# Reading a minibinder's interface with nucleoside-diphosphate kinase

The target is nucleoside-diphosphate kinase from Oricola, or possibly one domain of it.

Target sequence: MRHDKCLLTTKDFAMLESMLDRGPHISDSWRALLRRKVNSAEIVFRDDVPPDVVTLNSRVRFRVDDGRPEVRVLSHGCTSLPVGLSLPLTSPTGLALLGSRENQVTIIEDDEGRPVRIFVEKVLYQPEAAHREQLEAVERLSPQSRRSGFKVISGGLSPERSPRSGNRLCPGGSDDPGPSAA

Starting binder, a 65-residue minibinder: SNKIYLQFIAEKDGHYAYVFYDEGKKEYVIEFDEVDPNDRLRFKSYEAAKQYLKDRGYEIVYVAQ

A model of the two together, with the target as the first chain:
């Protein structure tokens, strides 16, 4: 019965479900937490996730109990991050953080059954939010000037009459899509 | 108010595709793990989404309950 305000992207949920089905059995308490998240999470598409939610590969500042703030990047597997920066989902803390929001406390159990409080102070970087900001920056290029009909500048950064793929462009699509007004 | 349900996961050469049902739109949605998160494909039926992936060499590796 978890009203834990666990909000998972589609990708993160699918990964947790797969771990529940085929993943390692780290410990009984870890697996219970995993099952709890899978069973109670609300799922959102990645472009709809609020930026204050911890997602995979997010960089998060958090506290364990009354300890010092820690900053880690949540990871699923091997990563090129420096040792000590990554926090795997196979750790109870990592799993607890996934799907949590800024200012949320999650209570988990340590290996001895004692309660541990995980507090999310700040989501310093969320990949989904960063990607959304990139798309918004591209869209802010003025339609009146920078999106003239022939220049699809934003999409590929260097829209290119790539010689290999221009076949369809030459014949019919030469009317570049927009009327010049677009 | 719109619920989203995992249907299955498929894999090709270590790359994953995830299929969800979007109840609010009554559509099946494919997301790919290495592609822009906004590059979703939508289908009207489970079978259409499944066939799309099979035609491209994916195999189903997990079916959700």
């Amino acid at each position: 019965m978890r009203h834990d305000k666990c909000l998972l992207t589609t990708k993160d949920f699918a990964m947790l479900e797969s771990m529940l089905d085929r993943g390692p059995h780290i410990s009984d308490s870890w697996r219970a937490l995993l099952r709890r998240k899978v069973n109670s999470a609300e799922i959102v598409f990645r472009d709809d996730v609020p930026p204050d939610v911890v997602t995979l590969n997010s960089r998060v500042r958090f506290r364990v109990d009354d300890g010092r703030p820690e900053v880690r990047v949540l990871s699923h597997g091997c990563t090129s991050l420096p040792v000590g920066l990554s926090l795997p989902l196979t750790s109870p803390t990592g799993l607890a953080l996934l799907g949590s929001r800024e200012n949320q406390v999650t209570i988990i159990e340590d290996d001895e059954g004692r309660p541990v409080r995980i507090f999310v102070e700040k989501v310093l970087y969320q990949p989904e939010a960063a990607h959304r900001e990139q798309l918004e920056a591209v869209e802010r290029l003025s339609p009146q000037s920078r999106r003239s009909g022939f220049k699809v500048i934003s999409g590929g950064l260097s829209p290119e009459r790539s010689p290999r793929s221009g076949n369809r462009l030459c014949p019919g699509g030469s009317d570049d899509p927009g009327p010049s007004a677009a | 108010s719109n619920k989203i349900y995992l249907q299955f996961i498929a894999e090709k050469d270590g790359h994953y595709a995830y299929v969800f049902y979007d109840e609010g739109k009554k559509e099946y949605v494919i997301e790919f793990d290495e592609v822009d998160p906004n590059d979703r494909l939508r289908f009207k039926s489970y079978e259409a989404a499944k066939q799309y992936l099979k035609d491209r060499g994916y195999e189903i590796v997990y079916v959700a309950q």

The target's site spans a helix carrying T10, K11, F13, A14 and E17, the stretch from I43 to D47, and another helix carrying H131 and L135. All structures here are computed, as is every judgment that a mutation raises, lowers or preserves binding. Each step mutates the working design, the best binder so far.

## The binder's loop and the first and third strands

Problem 1. Would D36H likely compromise the binder's hold on the target?

Solution. Unlikely; the predicted hold stays about the same. The binder's loop residue D36 rests against target H131 and hydrogen-bonds to it, whereas histidine finds no lasting partner. That contact seems dispensable. The working design keeps D36.

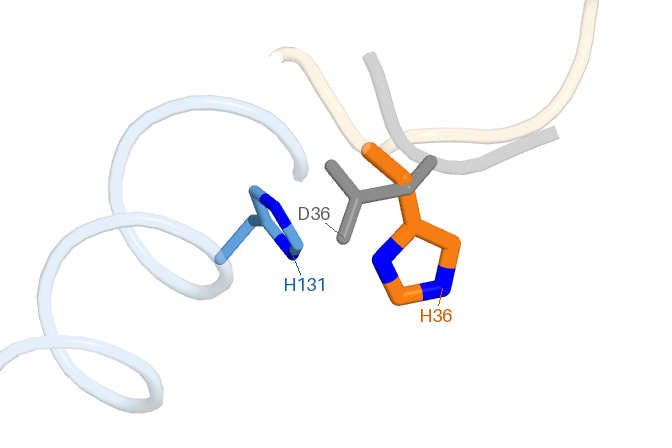
D36H beside target H131, with the old side chain gray, the new one orange and the target's residues blue. Here and below, any dashes link polar atoms that lie close in one sampled model; a bond that most other predictions lack is treated as absent in the text.

Problem 2. Before L6R goes on the order sheet, does it hurt binding?

Solution. Yes, predicted binding suffers. On the first strand, L6 lies against target F13, A14 and E17. Arginine keeps all three and adds a salt bridge to E17, but the binder shifts and loses contacts with target V44, R46 and H131. A charged group probably suits this largely nonpolar patch poorly. L6 stays.

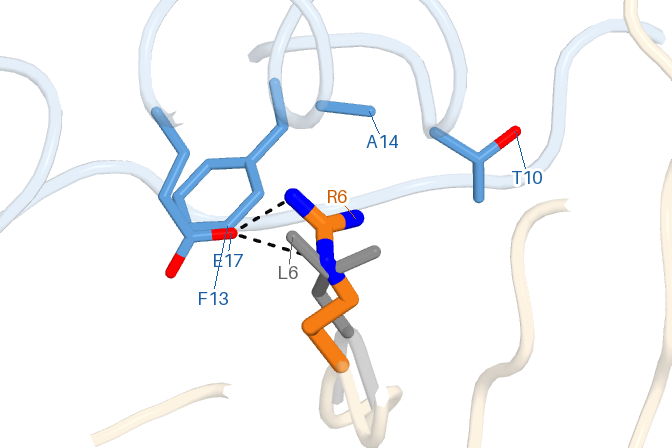
L6R with target T10, F13, A14 and E17.

Problem 3. How does binding shift, if at all, with E31F?

Solution. It is predicted to shift downward. E31, on the third strand, hydrogen-bonds to target T10. Phenylalanine presses against T10 and K11 but cannot make that bond, and the binder sits in a different orientation. The lost polar link or the added bulk could be responsible. E31 stays.

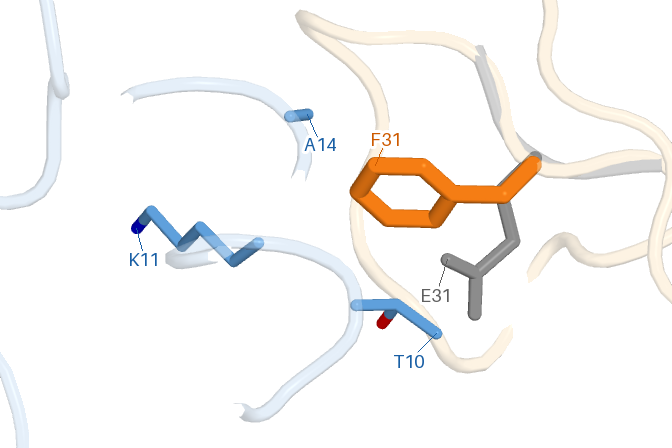
E31F near target T10, K11 and A14, with the old binder overlaid on the new pose.

Problem 4. After L6V, does the binder bind more or less avidly?

Solution. Less avidly, the prediction suggests. Of leucine's three target partners, F13, A14 and E17, valine retains only F13. Binder I9 also loses target A14, and D36 loses target H131. Valine is nonpolar but apparently too short to cover the patch, so it is dropped.

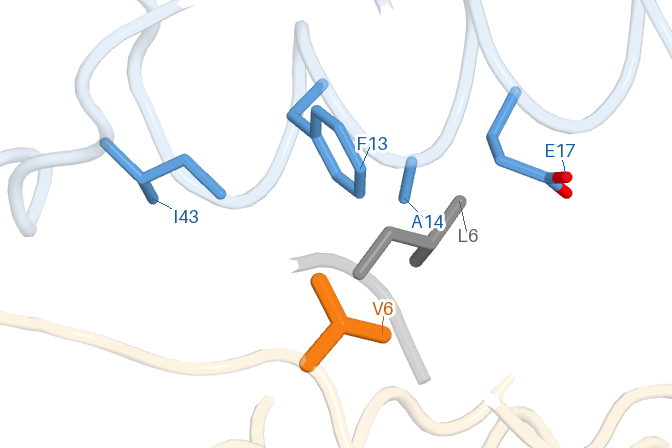
L6V with target F13, A14, E17 and I43.

Problem 5. What effect does D36N have on affinity?

Solution. It has no discernible effect on computed affinity. Asparagine resembles aspartate without the charge, and it only grazes target H131, giving up the hydrogen bond. Again that bond seems to contribute little. The working design is unchanged.

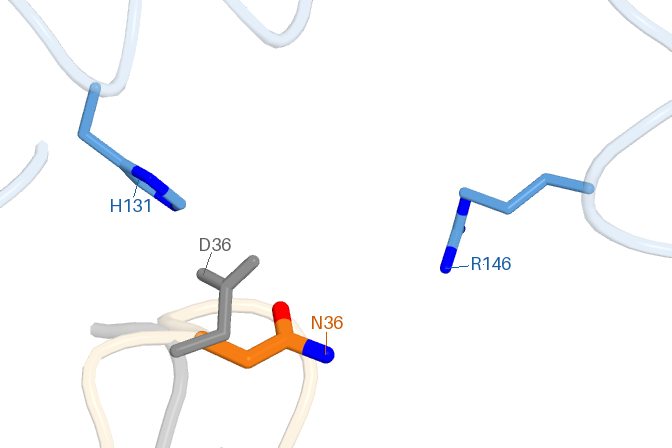
D36N near target H131 and R146.

Problem 6. Do E31A and A64G together weaken or strengthen binding?

Solution. They weaken predicted binding. Alanine at 31 hardly reaches target T10, so the hydrogen bond disappears. Position 64, in the binder's tail, only skims target E17 before and after. Binder Q65 gains a backbone hydrogen bond to E17, while contacts with target V44 and F45 are lost. The result fits a role for E31, but the pair does not isolate it. Neither mutation is kept.

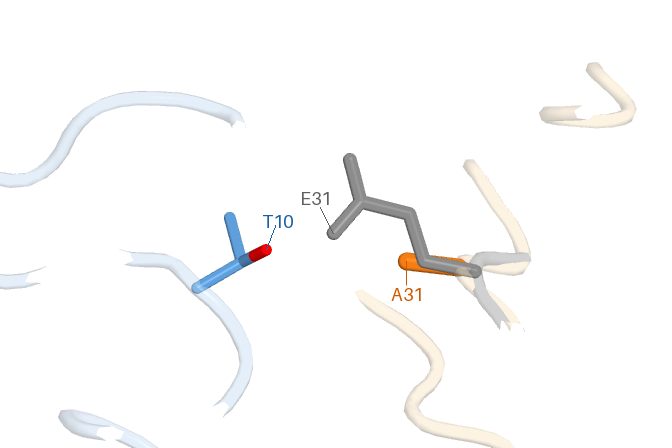
E31A beside target T10, with the old binder overlaid on the new pose.

## The second strand and the loop facing H131

Problem 7. Is Y18F likely to compromise the binder's hold?

Solution. No, the modelled hold is about the same. On the second strand, either ring lies against target K11 and A14, suggesting that tyrosine's hydroxyl adds little. Y18 stays.

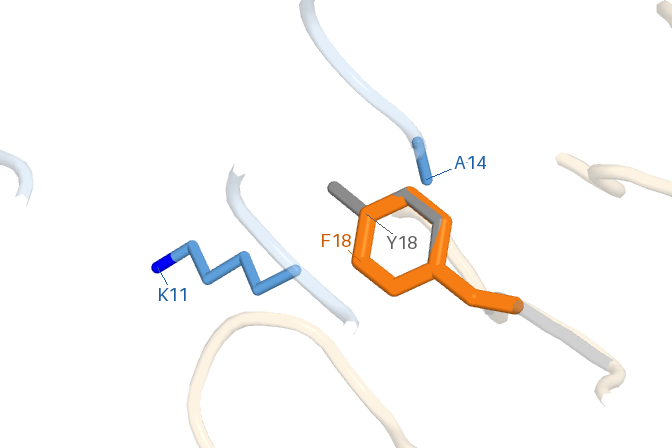
Y18F with target K11 and A14, the old binder overlaid on the new pose.

Problem 8. Would ordering the N38Q variant cost any binding?

Solution. No, it is predicted to be essentially neutral. Loop residue N38 brushes target D47 and L135. The longer glutamine settles against L135, but this peripheral contact seems to add little, and N38 stays.

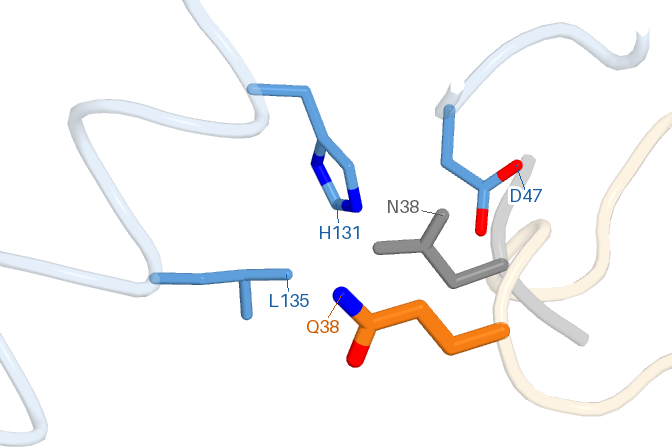
N38Q near target D47, H131 and L135.

Problem 9. Which way, if any, does V35L shift binding?

Solution. Predicted binding shifts upward. In the loop, V35 has no consistent target contact. Leucine reaches target R46, P127, E128 and H131, with a backbone hydrogen bond to H131. As the binder shifts, its F20 meets target F13, E31 bonds to the backbone of target R46, and D33 forms a salt bridge with target K11. Binder D36 loses H131, and I4 loses target V44. The longer side chain may help by reseating the loop. V35L enters the working design.

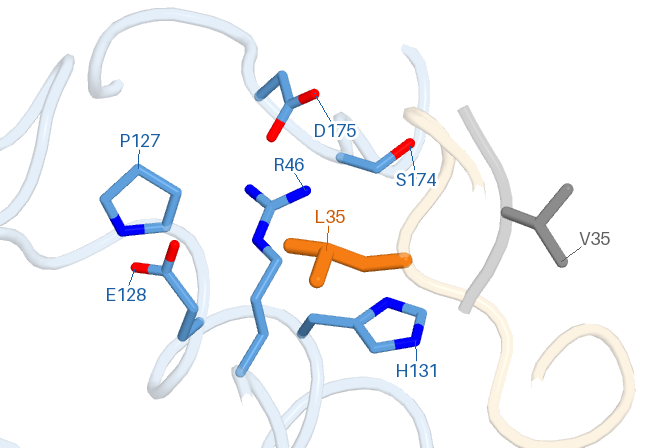
V35L with target R46, P127, E128 and H131, the old binder overlaid on the new pose.

Problem 10. With L35 in place, does Y18F make the binder bind more or less avidly?

Solution. Apparently neither; computed binding looks unchanged. The ring still covers target K11 and A14. Binder P37 gains contact with target H131, while the recently formed bonds from binder E31 and D33 lapse, so these may not be crucial individually. Y18 remains.

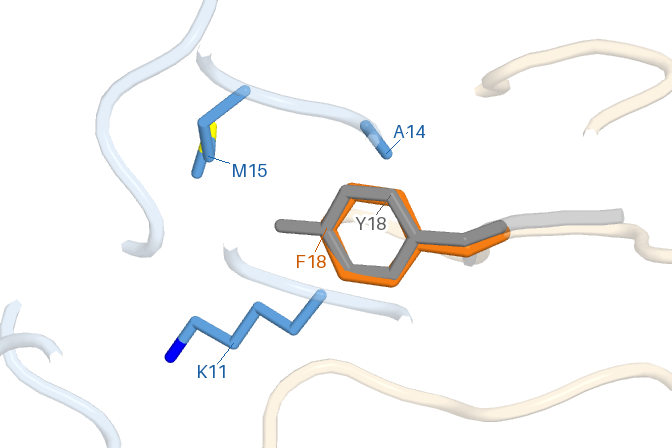
Y18F with target K11, A14 and M15.

## The binder's sheet and the adjoining loop

Problem 11. How does L6F affect affinity for the target?

Solution. Predicted affinity increases. Phenylalanine touches the same target residues as leucine, F13, A14 and E17, but its broad ring probably fills the patch more completely. Elsewhere, binder I4 regains target V44, Y16 meets target P171, and Q65 makes a backbone hydrogen bond to target E17. L6F joins the working design.

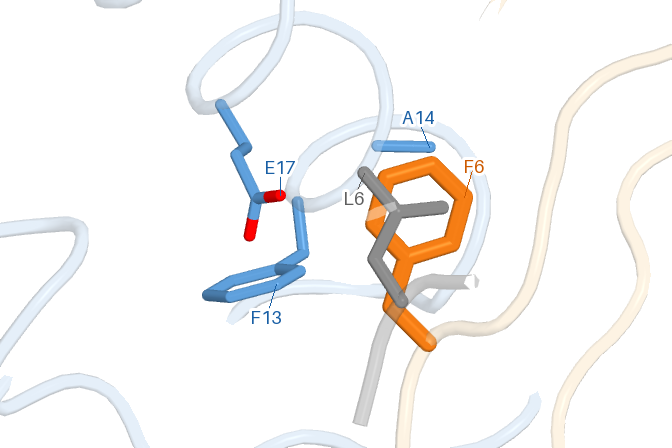
L6F against target F13, A14 and E17.

Problem 12. Does combining I4L with R40K weaken or strengthen binding?

Solution. It strengthens modelled binding. On the first strand, leucine keeps isoleucine's contacts with target I43, V44 and F45. On the fourth, lysine keeps arginine's contact with target F45 and salt bridge to D47. Binder Y62 gains a hydrogen bond to target D21, while L35 loses target R46 and P127, and D33 loses a backbone bond to R46. These contacts do not clearly explain the gain, and neither mutation can be credited alone. Both are carried forward.

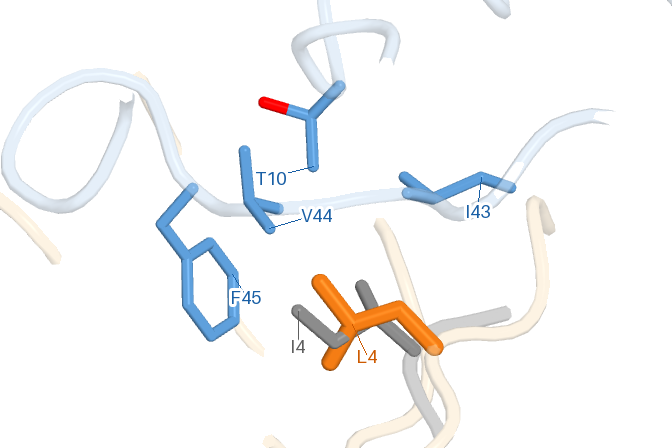
I4L with target T10, I43, V44 and F45.

Problem 13. Would Y18F together with D33E likely compromise the hold on the target?

Solution. Unlikely; the predicted hold is much the same. F18 still lies on target K11 and A14. In the loop, E33 preserves the salt bridge to K11 and rests against that residue, but lacks D33's backbone hydrogen bond to target S174. Polar contacts around target R46, E17 and D21 rearrange, and binder D22 loses target F45. The exchanges seem to balance, and neither mutation is adopted.

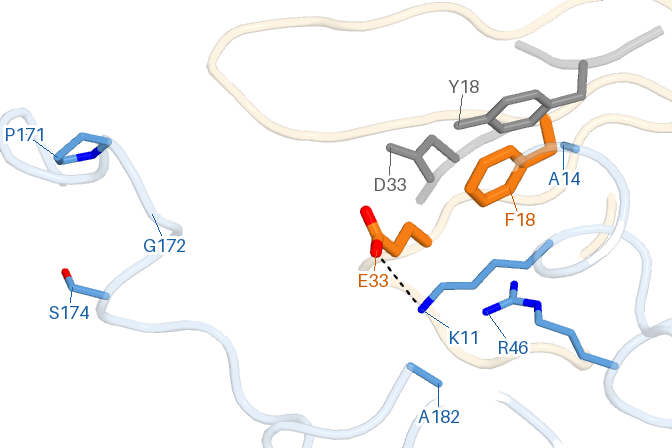
D33E and Y18F near target K11, A14, R46 and S174.

Problem 14. Before L35H is ordered, is it expected to hurt binding?

Solution. No, it is essentially neutral in the prediction. L35 now makes just a backbone hydrogen bond to target H131. Histidine loses this and only grazes target S165, while binder E31 and F32 gain polar links to target R46. Those links may compensate; leucine's own contacts do not appear essential. L35 stays.

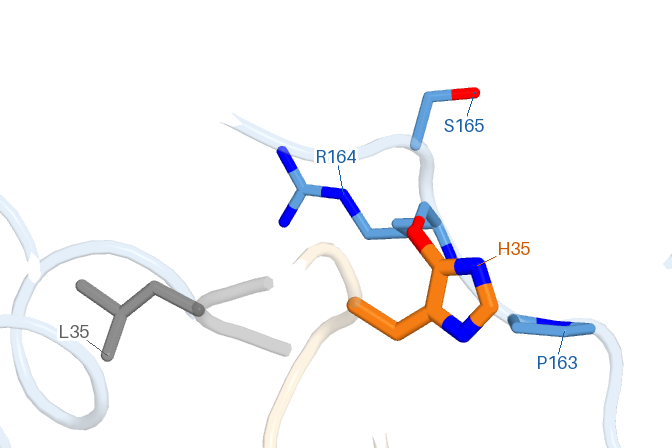
L35H near target P163, R164 and S165, with the old binder overlaid on the new pose.

Problem 15. Does binding shift with F6A, and in which direction?

Solution. Computed binding shifts downward. Where the ring spans target F13, A14 and E17, alanine reaches only F13. Contacts with target F45 and D21 also disappear. As with valine, a small side chain probably leaves the patch underfilled. F6 stays.

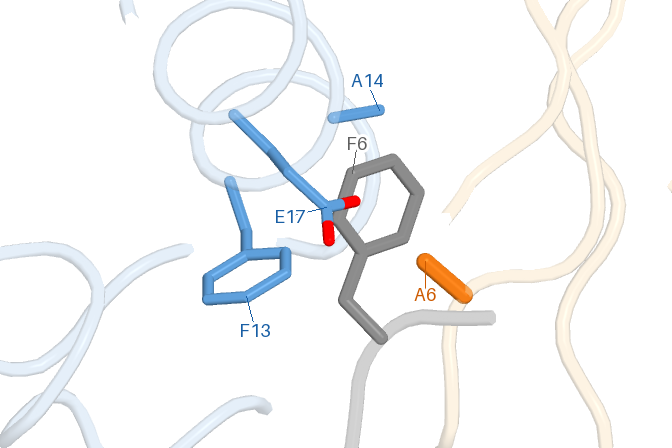
F6A with target F13, A14 and E17.

Problem 16. Does D36N make the current working design bind more or less avidly?

Solution. Neither, according to the prediction. D36 now rests on target H131 without a hydrogen bond, and asparagine makes only glancing contact there. The position again seems tolerant, and D36 stays.

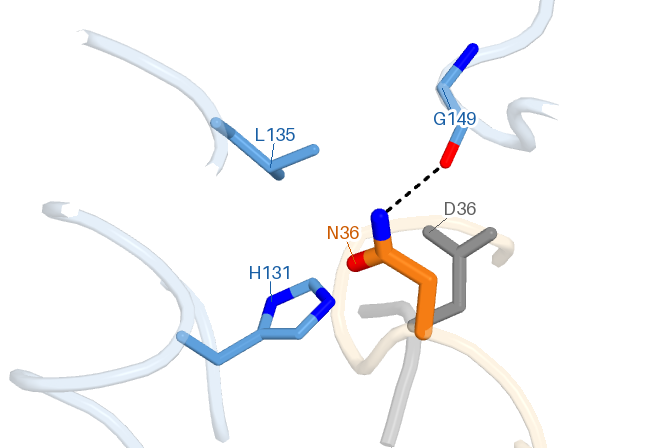
D36N near target H131, L135 and G149.

## The whole interface

The best design carries I4L, L6F, V35L and R40K. It is predicted to bind far better than the starting binder, with a confidently modelled interface.

Final sequence: SNKLYFQFIAEKDGHYAYVFYDEGKKEYVIEFDELDPNDKLRFKSYEAAKQYLKDRGYEIVYVAQ

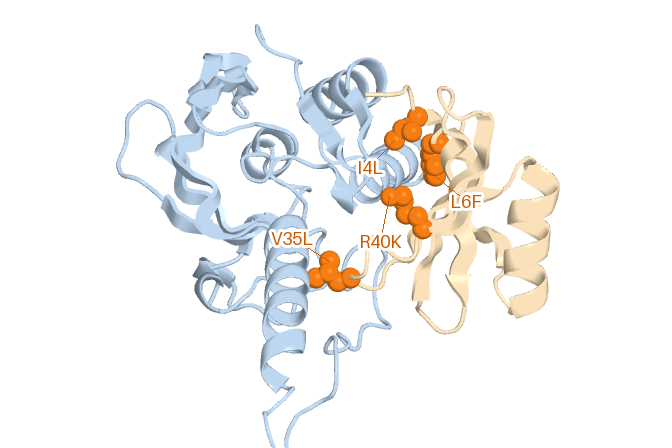
The final complex, with the target pale blue, the binder pale orange and the side chains that differ from the start as orange spheres.

The predictions favor a nonpolar sheet face covering the target's F13 and A14 helix and its I43 to F45 stretch. Binder position 6 gives the clearest lesson: a large hydrophobic side chain suits it, with phenylalanine the best tried. Binder L4 covers target I43 to F45, and the unmutated I9, F20 and V29 extend the nonpolar surface. At 18, either tyrosine or phenylalanine serves.

Around that surface, the predictions favor keeping binder E31 for its hydrogen bond to target T10. The best design also sets an acidic residue at 33 against target K11 and a basic one at 40 against target D47, though neither charge is tested by removal. L4 and K40 are supported only as a pair. In the loop, leucine is favored over valine at 35, and histidine later does about as well, while 36 and 38 tolerate the polar replacements tried.

The changes to avoid, on these predictions, are a small side chain or arginine at 6, even with its salt bridge, and phenylalanine or possibly alanine at 31.